Engineer: How can a binder cover a small hydrophobic patch while satisfying the charged side chains and exposed backbone around it? That is the problem on this Mor transcription activator domain-containing protein from Gammaproteobacteria.

The target sequence is: MNVLHEIAEVIGPDMAVKLGQLMGGARLYVPAKVTEDHPFSLVLGANTAQKLCDYYCGDVIEVPCKKVFRQVRNDIISREYHSMTPEKENRANILALKYGLTSRQVLNIARLAA

The starting minibinder, 84 residues long, is: SEEEEAEILRELIELAQQIIAAAKRGEDIDELIERFREVSERLAEVDEDWGQAVLELVEKSKKHPAKAYELLKQNFKNVLKEMQ

The predicted pose of the binder on its target:
């Protein structure tokens, strides 16, 4: 399982995207608890950061570099987009909200912008 | 472009270092933060979600400026390293 997939199951896909954007390419020791000023708390907020700590306590996680992160994220979004039933309400808006992106970014990822 | 992105990142790294140093000296960092925000808006034009995540972090991290800007500086350095 890709480490970003596993992280998304723990903290949700929108927070996993944020972690990948701001901490991609980092090797991160995950403590049992974090303070308000810890990088995890700054990026994710205290509650979400604690979820990450509860799951990974004592481990080092390697967040994929931004290039790999984008490839994995885009593959997941494209797969989800194409598995959804086409309707007037709109797969792009649903996935944009889920992943913390714009609908235009989702359409570009799904290769429907052109 | 990738070269445009690299230029923006180098500018942000320099500003982040200035902010970190000024914050540790107890100096007023408001003008430096405003310049950082302006360049981050240019990052958002190149990579919308990344730029918005940076801007959000800047706004949320006023209580811990040195730690936030160290995080951002490292992020930008990691990305520049990838682009080589």
């Amino acid at each position: 399982m890709n480490v970003l997939h596993e992280i998304a199951e723990v903290i949700g896909p929108d927070m996993a995207v944020k972690l990948g954007q701001l901490m991609g390419g980092a090797r991160l020791y995950v403590p049992a608890k974090v303070t308000e000023d810890h990088p995890f708390s700054l990026v994710l907020g205290a509650n979400t950061a604690q979820k990450l700590c509860d799951y990974y306590c004592g481990d080092v996680i390697e967040v994929p570099c931004k290039k790999v992160f984008r490839q994995v994220r885009n593959d997941i979004i494209s797969r989800e987009y194409h598995s959804m039933t086409p309707e007037k309400e709109n797969r792009a808006n649903i996935l944009a909200l889920k992943y913390g992106l714009t609908s235009r970014q989702v359409l570009n990822i799904a290769r429907l912008a052109a | 472009s990738e070269e445009e992105e690299a230029e923006i990142l180098r500018e942000l790294i320099e500003l982040a270092q200035q902010i970190i140093a000024a914050a540790k000296r107890g100096e007023d960092i408001d003008e430096l933060i405003e310049r950082f925000r302006e360049v981050s808006e240019r990052l958002a034009e190149v990579d919308e979600d990344w730029g918005q995540a940076v801007l959000e972090l800047v706004e949320k991290s006023k209580k811990h400026p040195a730690k936030a800007y160290e995080l951002l500086k490292q992020n930008f350095k990691n990305v520049l390293k990838e682009m080589q």

Analyst: The binder meets the site mainly through helices 3 and 4. Every structure and effect on binding here is computed rather than measured.

Engineer: What about E56I? In helix 3, E56 forms a salt bridge with target K18.

Analyst: The mutant is predicted to bind far worse, with no reliable pose. Isoleucine probably leaves that lysine without a countercharge.

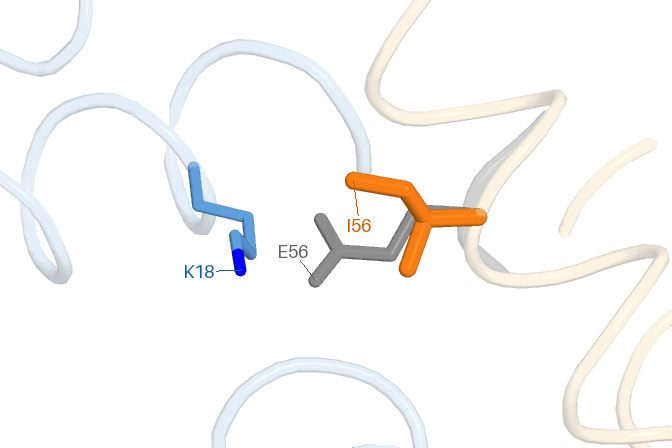
E56I overlaid on the earlier pose near target K18, with the old side chain gray, the new one orange and the target blue. Dashes in these pictures mark polar contacts in a single prediction; the text goes by what most predictions agree on, which may be fewer bonds.

Engineer: And D49S with A68R? D49 pairs with target R73, hydrogen-bonds to Q21 and Q105, and touches L101. A68, in helix 4, grazes target L42.

Analyst: The modelled interface deteriorates sharply, and the binder's placement becomes uncertain. Lost polar contacts or arginine's bulk could be responsible.

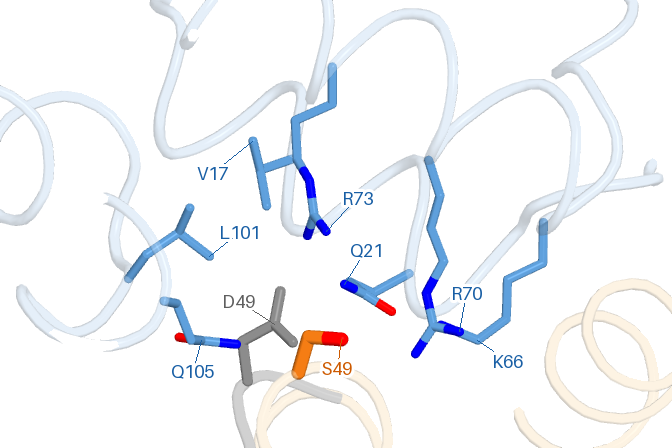
D49S overlaid on the earlier pose near target Q21, R73, L101 and Q105.

Engineer: L71A shortens a helix 4 leucine resting on target P39 and V43. What follows?

Analyst: It is predicted to weaken binding greatly, leaving no dependable pose. Alanine is probably too short to cover that hydrophobic patch.

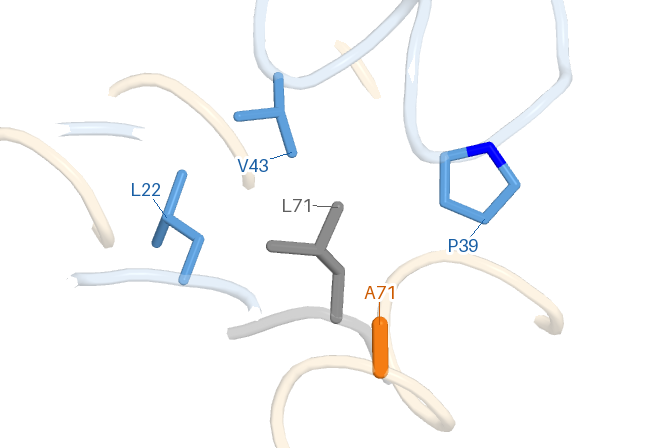
L71A beside target L22, P39 and V43.

Engineer: What of E82L? Near the end of helix 4, E82 lies against target C65 and K66 and hydrogen-bonds to the backbone of K66 and K67.

Analyst: This mutant is predicted to bind worse. Leucine keeps no lasting contact, presumably because its side chain cannot accept hydrogen bonds from backbone amides.

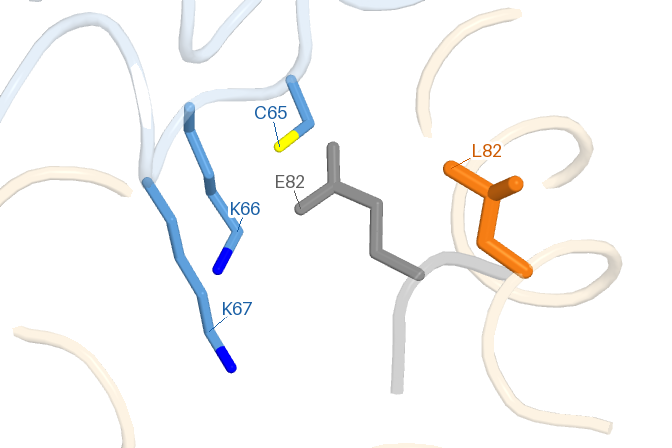
E82L beside target C65, K66 and K67.

Engineer: Take L57N, L71F and N75L. L57 touches target L42, L71 covers target P39 and V43, and N75 rests on target L22, hydrogen-bonding to its backbone and that of Q21.

Analyst: Together they are predicted to weaken binding severely, and no clear pose emerges. Added polarity, crowding or lost hydrogen bonds could each contribute.

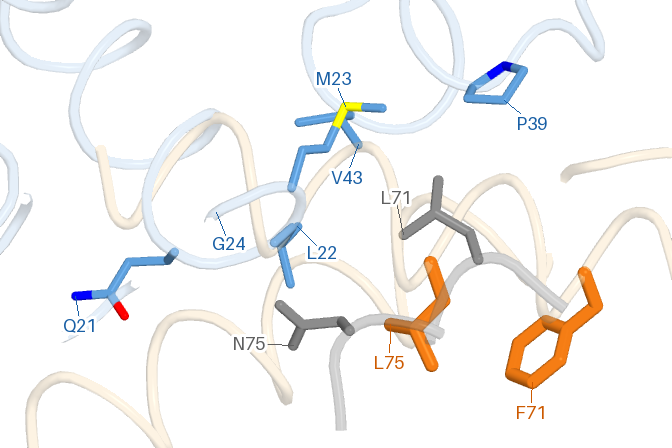
N75L and L71F overlaid on the earlier pose near target Q21, L22, P39 and V43.

Engineer: How about H64F, K67L and V79Y? Loop residue H64 hydrogen-bonds to target E36 and touches D37 and L42. In helix 4, binder K67 pairs with target D37, and V79 meets target K66.

Analyst: The modelled interface deteriorates greatly. F64, L67 and Y79 touch target D37, P39 and K66 respectively, while binder D47 loses its salt bridge to target R70. The new packing apparently cannot repay the lost polar bonds.

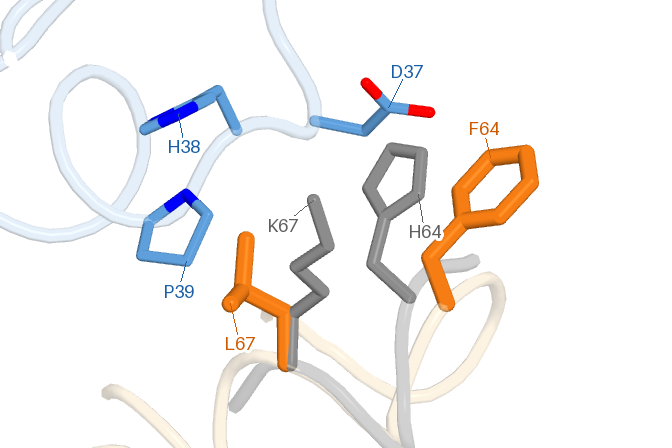
H64F and K67L near target D37 and P39, with the old binder overlaid on the new pose.

Engineer: D49E lengthens the helix 3 acid that contacts target Q21, R73, L101 and Q105. How does it fare?

Analyst: It is predicted to bind better and becomes the running best. E49 keeps target R73 and L101 but drops the hydrogen bonds, and binder W50 leaves target Q21. Extra reach may ease the salt bridge, though the contacts don't clearly explain the gain.

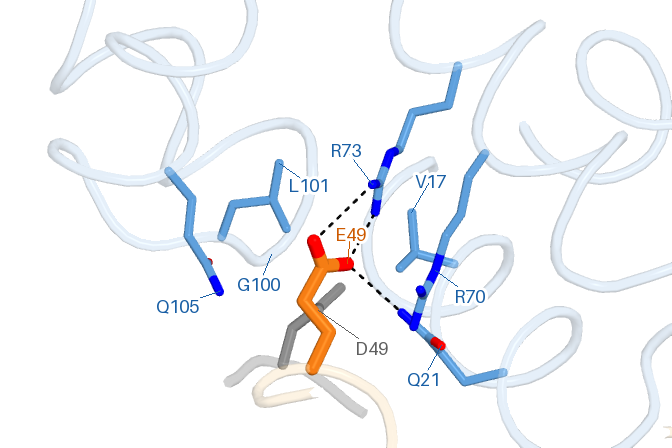
D49E among target Q21, R73, L101 and Q105.

Engineer: And E38K, at a helix 2 position without lasting target contact?

Analyst: Predicted binding is essentially unchanged, so the running best stays. Lysine doesn't engage the target either, probably being too distant.

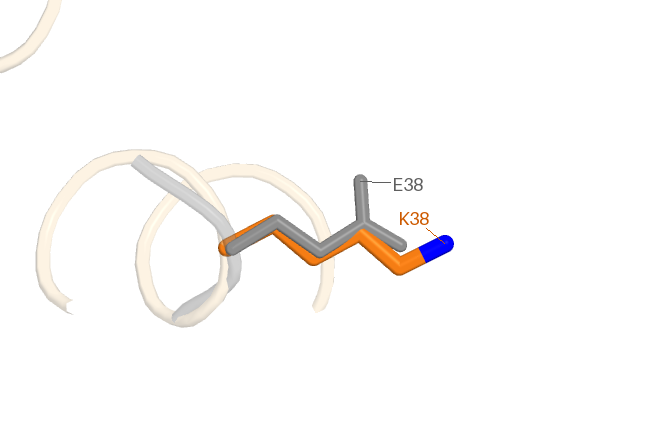
E38K, with no target residue near enough to show.

Engineer: Consider D47Y, E48R and E56D. Loop residue D47 forms salt bridges with target K66 and R70, E48 with target R104, and E56 with target K18.

Analyst: The mutant is predicted to bind much worse. Y47 disengages, R48 meets target G100 and L101, and D56 keeps its bridge. Removing acids from beside such a basic surface is the likely cost.

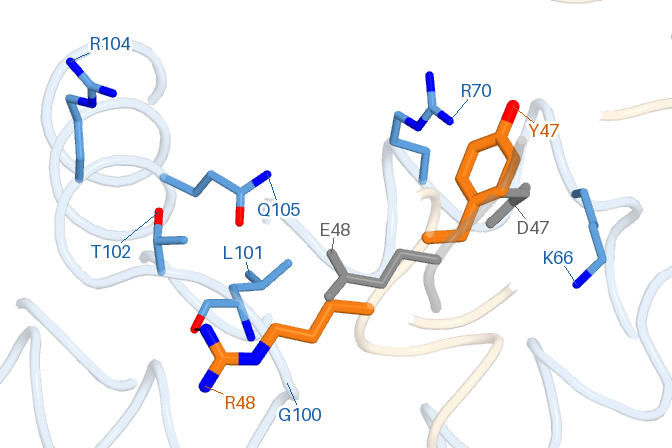
E48R and D47Y near target K66, R70, G100, L101 and R104.

Engineer: What if E38K, away from the interface, accompanies E48Q, which neutralizes the partner of target R104?

Analyst: The pair is predicted to weaken binding. Neither new residue holds the target, and binder K67 loses target D37, although E49 gains a bridge to target R70. Since E38K alone is neutral, suspicion falls on E48Q in this setting.

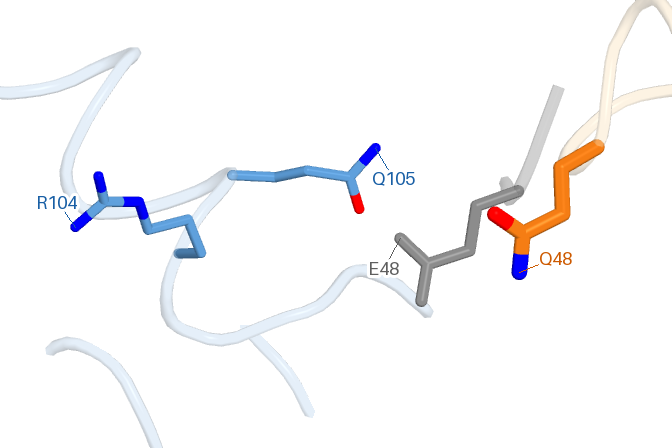
E48Q near target R104 and Q105.

Engineer: And R37K, E48Q and E49A? R37, in helix 2, has no regular partner. E48 pairs with target R104, and E49 with target R73 while touching L101.

Analyst: The modelled interface improves, and all three enter the running best. K37 stays unengaged, while Q48 and A49 settle against target G100, with A49 making a backbone-to-backbone hydrogen bond. Alanine may allow a closer approach that offsets the lost salt bridges, but its effect isn't isolated.

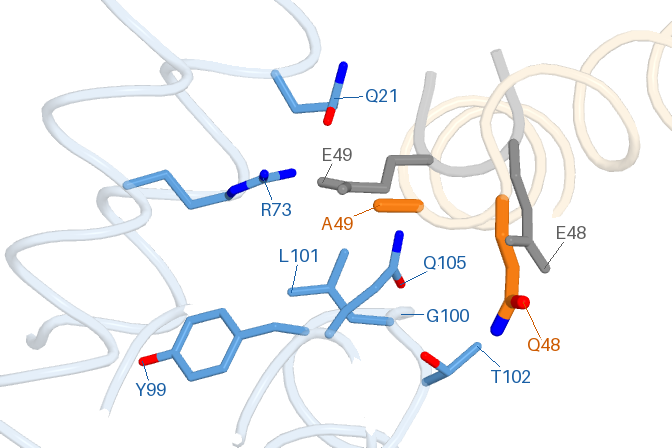
E49A and E48Q near target R73, G100 and L101.

Engineer: In helix 1, what do E5P and I20V do? E5 forms a salt bridge with target K66, and I20 has no stable target contact.

Analyst: They are predicted to strengthen binding and are carried forward. Neither new residue engages the target, and binder H64 loses target E36, so the contacts leave this gain unexplained.

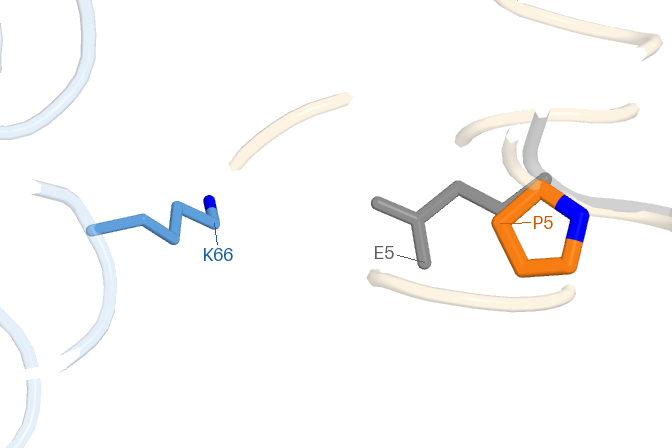
E5P near target K66.

Engineer: How about L57F, A68V and N78S? L57 leans on target L42, A68 only brushes it, and N78, in helix 4, hydrogen-bonds to the backbone of target G24.

Analyst: This mutant is predicted to bind far worse. F57 spreads over target L22, L42 and V43, V68 remains marginal, and S78 trades the hydrogen bond for contact with target G25. Binder D47 and Q48 lose target K66 and G100, suggesting that added bulk shifts the binder.

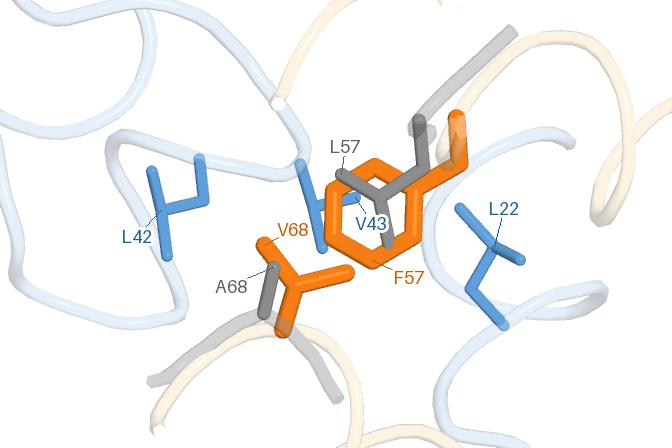
L57F and A68V beside target L22, L42 and V43.

Engineer: Take E14S, I29T and A49Q. E14, in helix 1, and I29, in a loop, lack lasting target contacts. A49 sits against target G100, bonded backbone to backbone.

Analyst: The modelled interface deteriorates markedly. S14 and T29 remain unengaged, while Q49 reaches target R73, Y99 and L101 but loses the G100 bond. That loss may matter, though glutamate's earlier gain argues against a simple size limit, and the other substitutions could disturb the fold.

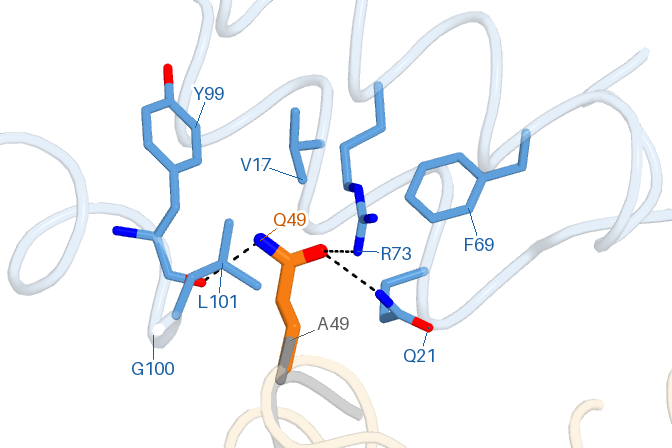
A49Q among target R73, Y99, G100 and L101.

Engineer: What about D47Y, E56Q and E82Q? These acids hold target K66, K18 and the backbone of K66 and K67, respectively.

Analyst: They are predicted to weaken binding greatly, with no trustworthy pose. Lost attraction to the target's lysines is plausible, though no single substitution can be blamed.

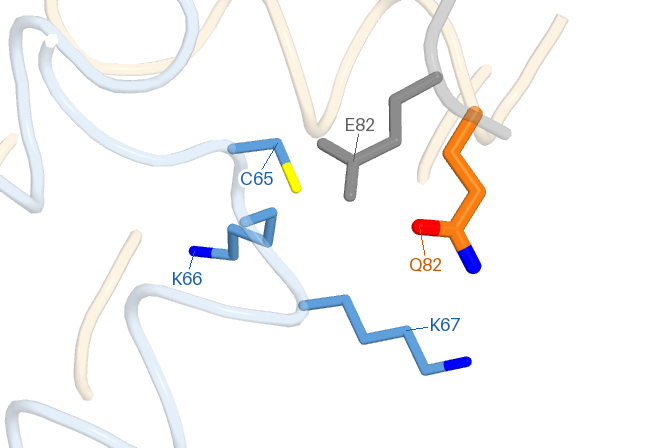
E82Q overlaid on the earlier pose near target C65, K66 and K67.

Engineer: And L57V alone, changing the helix 3 leucine against target L42?

Analyst: It is predicted to bind worse. Valine only skims target L22 and L42, binder H64 loses target L42, and Q48 loses its hydrogen bond to target G100. The shorter side chain probably underfills the patch.

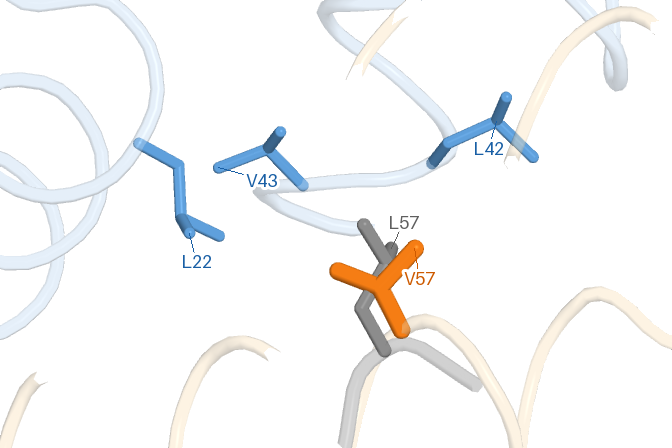
L57V beside target L22, L42 and V43.

Engineer: What does W50Y do? In helix 3, W50 lies against target Q21 and K66.

Analyst: The modelled interface deteriorates. Tyrosine keeps target Q21 but loses K66, although binder L57 gains target L22. The smaller ring seemingly cannot span the same gap.

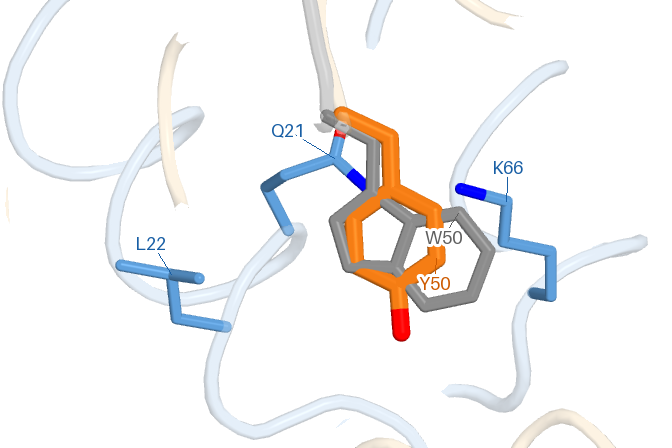
W50Y near target Q21, L22 and K66.

Engineer: Which design is best overall?

Analyst: The one carrying E5P, I20V, R37K, E48Q and D49A, which is predicted to bind far better than the start, with a confidently modelled interface.

Its sequence is: SEEEPAEILRELIELAQQIVAAAKRGEDIDELIERFKEVSERLAEVDQAWGQAVLELVEKSKKHPAKAYELLKQNFKNVLKEMQ

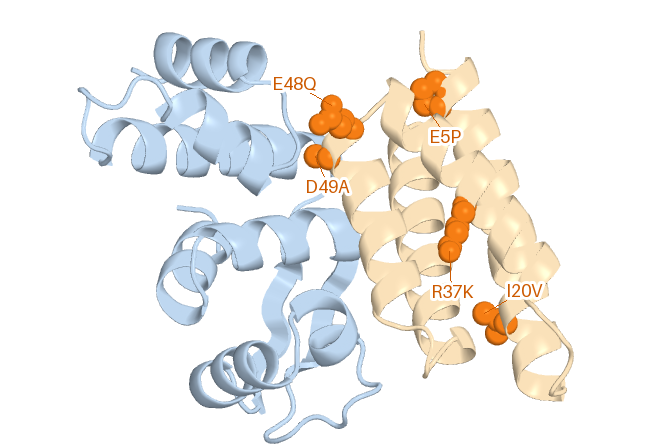
The final complex, with the target pale blue, the binder pale orange and side chains that differ from the start as orange spheres.

Engineer: So what does this target want from a binder?

Analyst: The predictions favor a fitted hydrophobic center: binder A53, L57 and L71 over target L22, L42, P39 and V43, with tryptophan at 50 spanning target Q21 and K66. Around it they favor complementary charges, with binder D47, E56 and K67 facing target K66, K18 and D37 respectively.

They also favor hydrogen bonds to the target's exposed backbone. Binder N75 and N78 serve the stretch from target Q21 to G24, and E82 serves target K66 and K67. Binder Q48 and A49 meet target G100, although glutamine at 48 appears unhelpful beside glutamate at 49.

Single substitutions argue most directly against shrinking binder positions 50, 57 or 71, or making 56 or 82 hydrophobic. Aromatics at 47, 57, 64 or 71 also look unfavorable, but that evidence comes only from combined substitutions.